# Shaping a minibinder for the UPF0336 protein Ndas_5102

A histidine stands between a pair of valines and a glycine on one strand of the bacterial UPF0336 protein Ndas_5102, offering a binder both a flat ring and hydrogen bonding partners.

Target sequence: MAINPDYLGREYPAPEAYEVTRGKIREFAEAVNDPNPVYTDQASARAAGHPDVVAPPTFPVILGMAGSAQAIADPDLGLDFSRVVHGDQSFRYSRPLHAGDVLSSVTRITAIRALGGNELITLETAAHDADGEHVVTATMMLVARGGEA

Starting minibinder, 92 residues: SSLLLQLVVKAKQLLKLAAPYAQKYSPLEASMSMDDDGILRVSMEIRRKGTDEVITLSYEKKMTEDDLRAIADDVGLEFVVDEDGEMYVRPR

Computed backbone of the complex, before any changes:
Amino acid sequence: MAINPDYLGREYPAPEAYEVTRGKIREFAEAVNDPNPVYTDQASARAAGHPDVVAPPTFPVILGMAGSAQAIADPDLGLDFSRVVHGDQSFRYSRPLHAGDVLSSVTRITAIRALGGNELITLETAAHDADGEHVVTATMMLVARGGEA
Amino acid sequence: SSLLLQLVVKAKQLLKLAAPYAQKYSPLEASMSMDDDGILRVSMEIRRKGTDEVITLSYEKKMTEDDLRAIADDVGLEFVVDEDGEMYVRPR
Repeated sequence: MAINPDYLGREYPAPEAYEVTRGKIREFAEAVNDPNPVYTDQASARAAGHPDVVAPPTFPVILGMAGSAQAIADPDLGLDFSRVVHGDQSFRYSRPLHAGDVLSSVTRITAIRALGGNELITLETAAHDADGEHVVTATMMLVARGGEA
Repeated sequence: SSLLLQLVVKAKQLLKLAAPYAQKYSPLEASMSMDDDGILRVSMEIRRKGTDEVITLSYEKKMTEDDLRAIADDVGLEFVVDEDGEMYVRPR
């Protein structure tokens, strides 16, 4: 099984803008069991210098997962989800995410490599706010394990 | 899923590393990986709000099956090892 290297640079725009909500930030913080009040309490967030509750630093993984789902669903790419494991994950911020942000994102395939019986694909999801300013890029490397039966 | 397990482990560890700094610092970059030997590596560059001060936080640990199970349990997911030895999580 091989990912077609001609798909390097292929883009998957998110079909709708993503609104960062207080409820989703709370849900995410609770799911990872982080009680920091900047994620749930507006007064605490404002005291820390934020316009509203701030999203945890790993929150943008939600955008990257949605983008990876678009790539996995692309029949031309040939990615076998049953053999995919998460490799590296990184984030590059221009600023933190806050409740009320409306983000437009595009996921792009930035690298495809073959290593041994495995295939590595790197996906960058860049998110911009309503003013067109970059907020965060989430980069995810997926490893498609060789499945030679 | 194994993908979900990896994401949860990495996300939780990055948040723990960042927690003491969340009020006074903002993230610039973060990275997380786990290699074939099970060594989790997490790093984060953060900037003190209103300044040019940047510091790097890092954490490295060889993750055992018990460590992964404990993280899955903490976030309310079922940790599973299949008959081929593959580790993953699923909703309870």

The binder's first helix runs from that histidine, H86, toward target P57 and T58, while its first strand pairs with target Q89 through Y93. All structures and shifts in binding here are computed, and none has been checked by experiment. Each round mutates the template, meaning the best design so far.

## Round 1

Binder K10 hydrogen bonds to target H86 and the G87 backbone, while binder S31 grazes target Q89 and S90. Is K to A at position 10, with S to V at position 31, an improvement?

No, it is predicted to be a step backward. V31 meets target S90, but A10 has no lasting contact, and binder L3, Q6 and L7 all leave H86. Losing the lysine's bonds is a plausible cause, though neither mutation is tested alone.

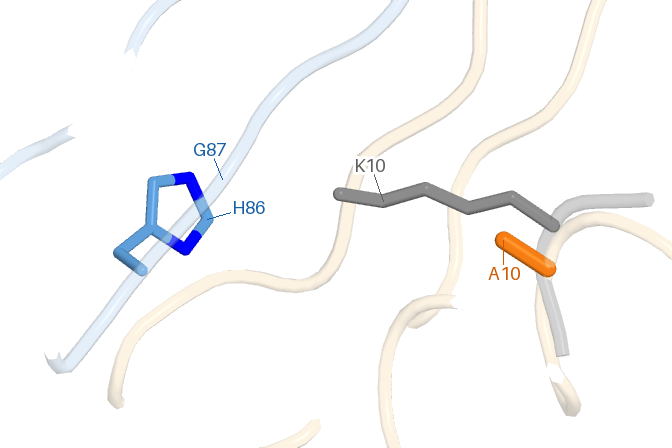
K to A at position 10, with the old side chain gray, the new one orange, and target H86 and G87 blue. Throughout, dashed lines are the polar contacts of just the one model drawn; the text counts only contacts that most of the models share.

## Round 2

Binder S33 only brushes target G87 and D88. Would S to I at position 33 make the complex more or less stable?

Much less stable, by the prediction. I33 rests against target D88. A branched, greasy group may deprive that carboxylate of water, but this contact hardly explains so large a loss.

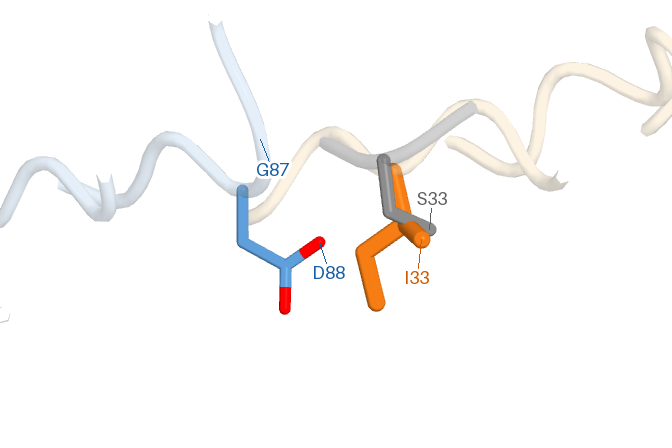
S to I at position 33, beside target G87 and D88.

## Round 3

Binder S31 lies just within reach of target Q89 and S90. Would S to H at position 31 give weaker binding than the template, or stronger?

Probably neither, as the two are modelled as roughly equal. H31 leans on target S90, and binder A30 gains contact with target F91, apparently to little benefit. The template keeps its serine.

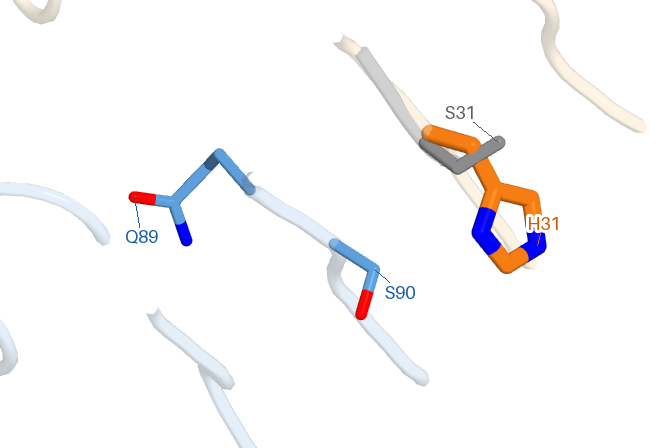
S to H at position 31, beside target Q89 and S90.

## Round 4

Binder K12, in the first helix, donates a hydrogen bond to the backbone of target V32. Is K to R at position 12 an upgrade?

No, the prediction is more of a sidegrade. R12 loses the bond and only skims target V32 and N33, while binder L15 and M32 pick up target D34 and T58, respectively. The bond may matter little, or those gains may offset it. K12 stays.

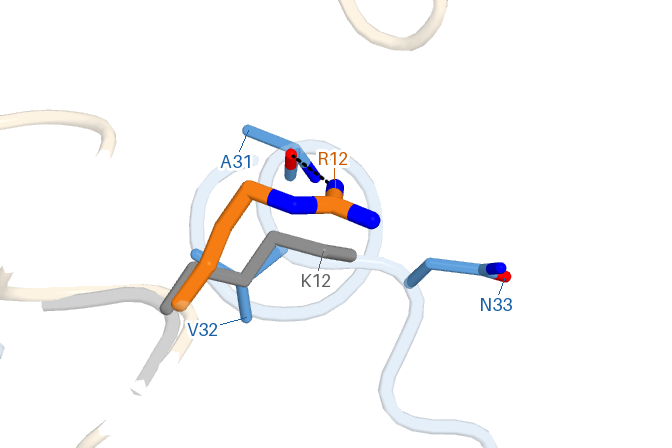
K to R at position 12, near target A31, V32 and N33.

## Round 5

Binder L3, early in the first helix, touches target H86. Binder K49, in a loop, hydrogen bonds to target H50 and the A48 backbone. Does L to F at position 3, with K to R at position 49, improve on the template?

Yes, a large improvement is predicted, and both mutations enter the template. F3 spreads across target F81, V84, V85, H86 and L142, and binder L7 gains target V61. R49 repeats the lysine's contacts. An aromatic ring covering a mostly hydrophobic patch seems the likelier cause, though this round cannot separate the two.

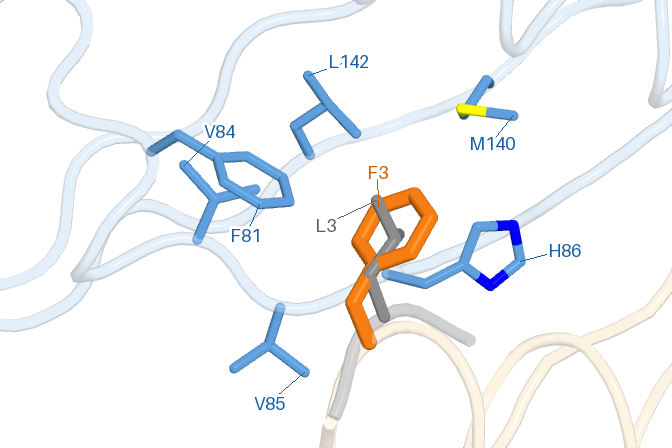
L to F at position 3, among target F81, V84, V85, H86, M140 and L142.

## Round 6

Binder L28 pairs with target Y93 through a backbone hydrogen bond. With L to E at position 28, would the complex be more or less stable?

About equally stable in the model, so L28 remains. E28 makes the same bond, which suggests that this strand position works mainly through its backbone.

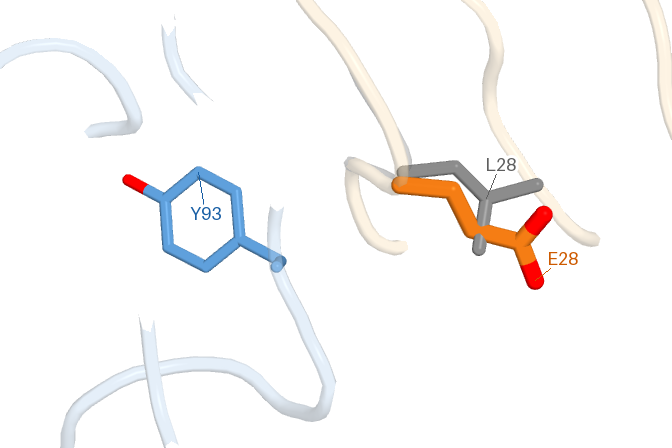
L to E at position 28, beside target Y93.

## Round 7

Binder A30 nestles against target F91 and shares a backbone hydrogen bond with it. Would A to H at position 30 weaken binding or strengthen it?

Weaker binding is expected, and the alanine stays. H30 keeps the bond but loses the close fit to F91. Binder P27 and M44 also leave target P57, although binder L14 reaches it. The ring may be too bulky for this space.

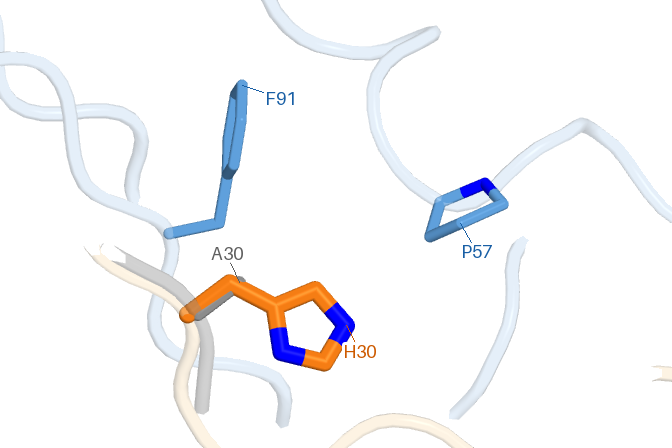
A to H at position 30, near target P57 and F91.

## Round 8

Binder F3 covers the patch around target V84 and L142, while binder D74, in the second helix, hydrogen bonds to target N33. Is F to R at position 3, with D to E at position 74, an upgrade?

No, it is a steep predicted downgrade, and neither mutation is kept. R3 trades the whole patch for a hydrogen bond to the V84 backbone, E74 scarcely reaches N33, and binder L7 loses target V61 and M65. A charged group probably suits the hydrophobic patch poorly, but position 74 may share the blame.

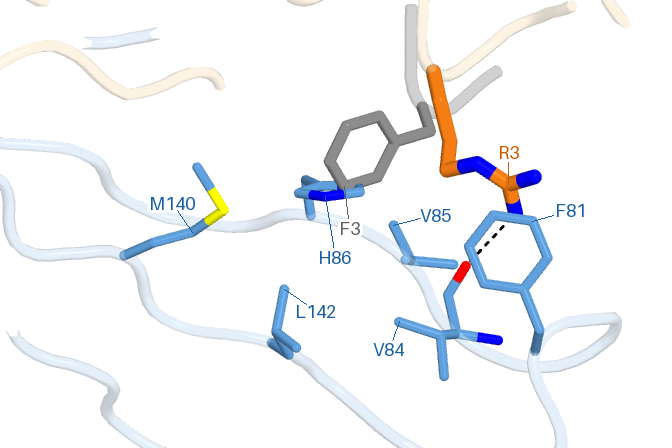
F to R at position 3, among target F81, V84, V85, H86, M140 and L142.

## Round 9

Binder L15, in the first helix, sits against target V32, P56 and P57. Is L to E at position 15 an improvement over the template?

Yes, it is a predicted improvement, and E15 joins the template. It keeps the leucine's neighbors and hydrogen bonds to both the side chain and backbone of target T58. Those bonds appear to outweigh any repulsion from target D34 nearby. A surface that looks greasy can still offer partners to a well-placed carboxylate.

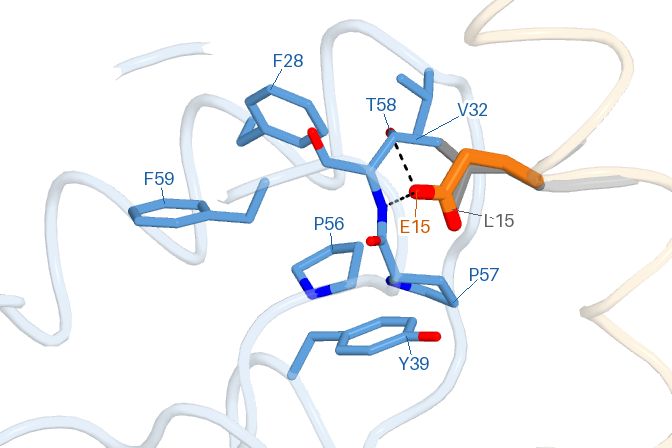
L to E at position 15, near target V32, P56, P57 and T58.

## Round 10

Binder A18, a helical turn farther along, makes only glancing contact with target P57. Would A to Y at position 18 leave the complex more or less stable?

The computed stability is about the same, so A18 is retained. Y18 settles on P57, and binder P27 regains contact there too. The contacts do not explain why this brings no gain.

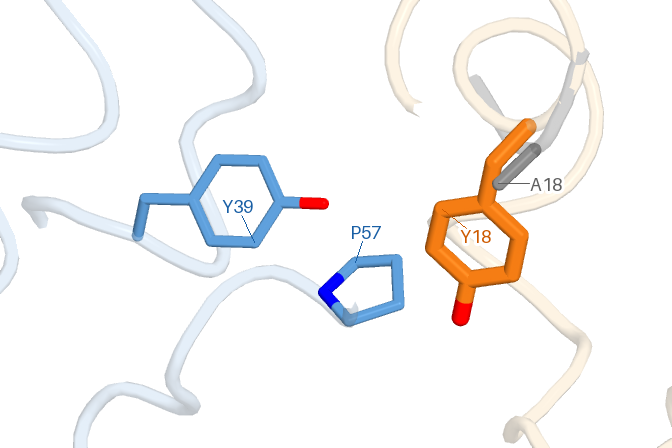
A to Y at position 18, near target Y39 and P57.

## Round 11

Binder K12 now rests on target V32, and binder A30 still fits against target F91. Would K to E at position 12, with A to Y at position 30, make binding weaker or stronger?

Far weaker, according to the prediction, and the template stands. E12 just brushes target A31, while Y30 keeps the backbone bond and contacts target P57 and F91. Binder M44 loses P57, and binder E15 loses its bond to the target T58 backbone. Histidine at position 30 also parted M44 from P57, so crowding is plausible, though the charge reversal at position 12 could contribute.

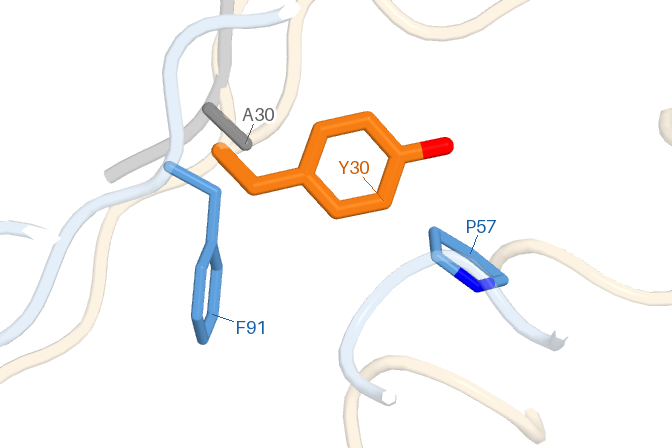
A to Y at position 30, near target P57 and F91.

## Round 12

Binder M44 reaches from the second strand to target P57. Is M to I at position 44 an upgrade?

No, it is modelled as a sidegrade, and M44 stays. I44 still touches P57, and binder P27 returns to it. Either hydrophobic side chain seems adequate against the proline ring.

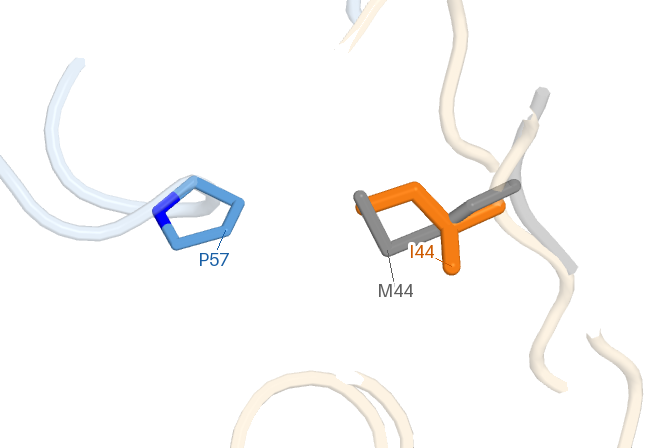
M to I at position 44, beside target P57.

## Round 13

In the current template, binder F3 lies across target V84, V85, H86 and L142. Is F to L at position 3 an improvement?

No, the prediction is a step backward. L3 reaches only H86. Because binder R49 is unchanged, this comparison isolates a benefit of phenylalanine, probably its wider coverage of the patch.

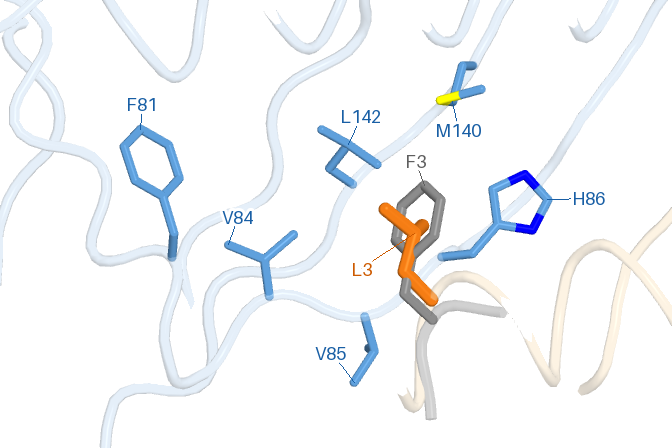
F to L at position 3, among target F81, V84, V85, H86, M140 and L142.

## Round 14

Binder F3 remains in place over target V84, V85, H86 and L142. If F to M at position 3 went in, would the complex be more or less stable?

Less stable, as modelled, so F3 is kept. M3 touches H86 and L142 but misses the valines, and binder L7 loses target V61. A flexible hydrophobic chain apparently cannot replace the broad, flat ring.

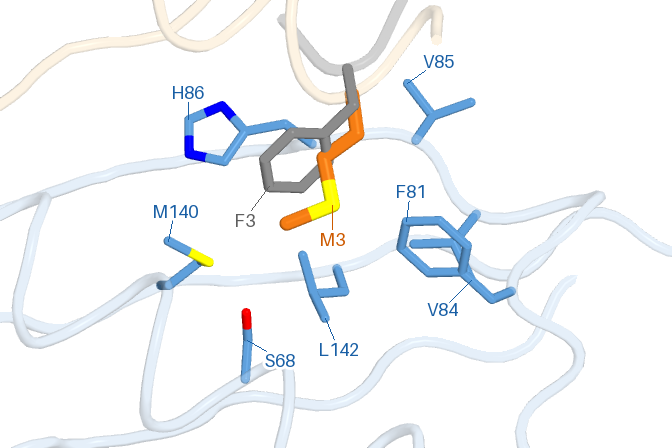
F to M at position 3, near target S68, F81, V84, V85, H86 and L142.

## Round 15

Binder M32 lies against target Q89, and their backbones are hydrogen bonded. Would M to N at position 32 give weaker binding or stronger?

Much weaker binding is predicted. N32 preserves both interactions, while binder A30 loses its snug contact with target F91 and other contacts appear nearby. The shorter, polar side chain may fill the space less well, but the contacts do not account for the size of the drop.

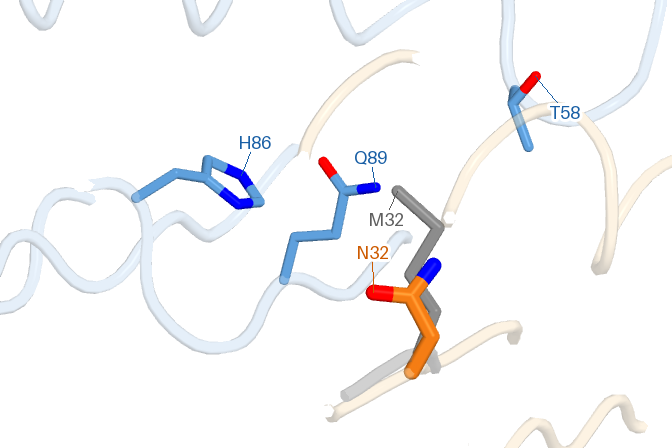
M to N at position 32, near target T58, H86 and Q89.

## Which design ranks highest?

The template from round 9 does, with predicted binding far better than the start. It carries L to F at position 3, L to E at position 15 and K to R at position 49.

Final sequence: SSFLLQLVVKAKQLEKLAAPYAQKYSPLEASMSMDDDGILRVSMEIRRRGTDEVITLSYEKKMTEDDLRAIADDVGLEFVVDEDGEMYVRPR

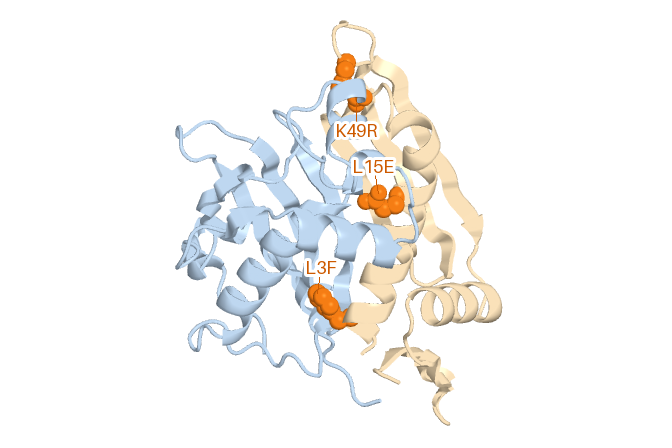
The final complex, with the target pale blue, the binder pale orange and the side chains that differ from the start as orange spheres.

## What does this target want from a binder?

Along the binder's helix, the predictions favor phenylalanine at position 3, covering target V84, V85, H86 and L142, over leucine or methionine. They also favor glutamate at position 15, hydrogen bonded to target T58. Lysine at position 10 looks worth keeping for its bonds to target H86 and G87, although that evidence comes from a double mutation. Binder R49 is carried along without a demonstrated benefit of its own.

Along the binder's strand, the favored design pairs the backbones of positions 28, 30 and 32 with target Y93, F91 and Q89, using a small alanine at 30 and methionine at 32. The single mutations at binder positions 12, 18, 28, 31 and 44 make little predicted difference, even when they add contacts.

The predictions argue against histidine at binder position 30, asparagine at 32 and isoleucine at 33, beside target D88. Arginine at 3 and tyrosine at 30 also look unfavorable, though each is seen only alongside another mutation.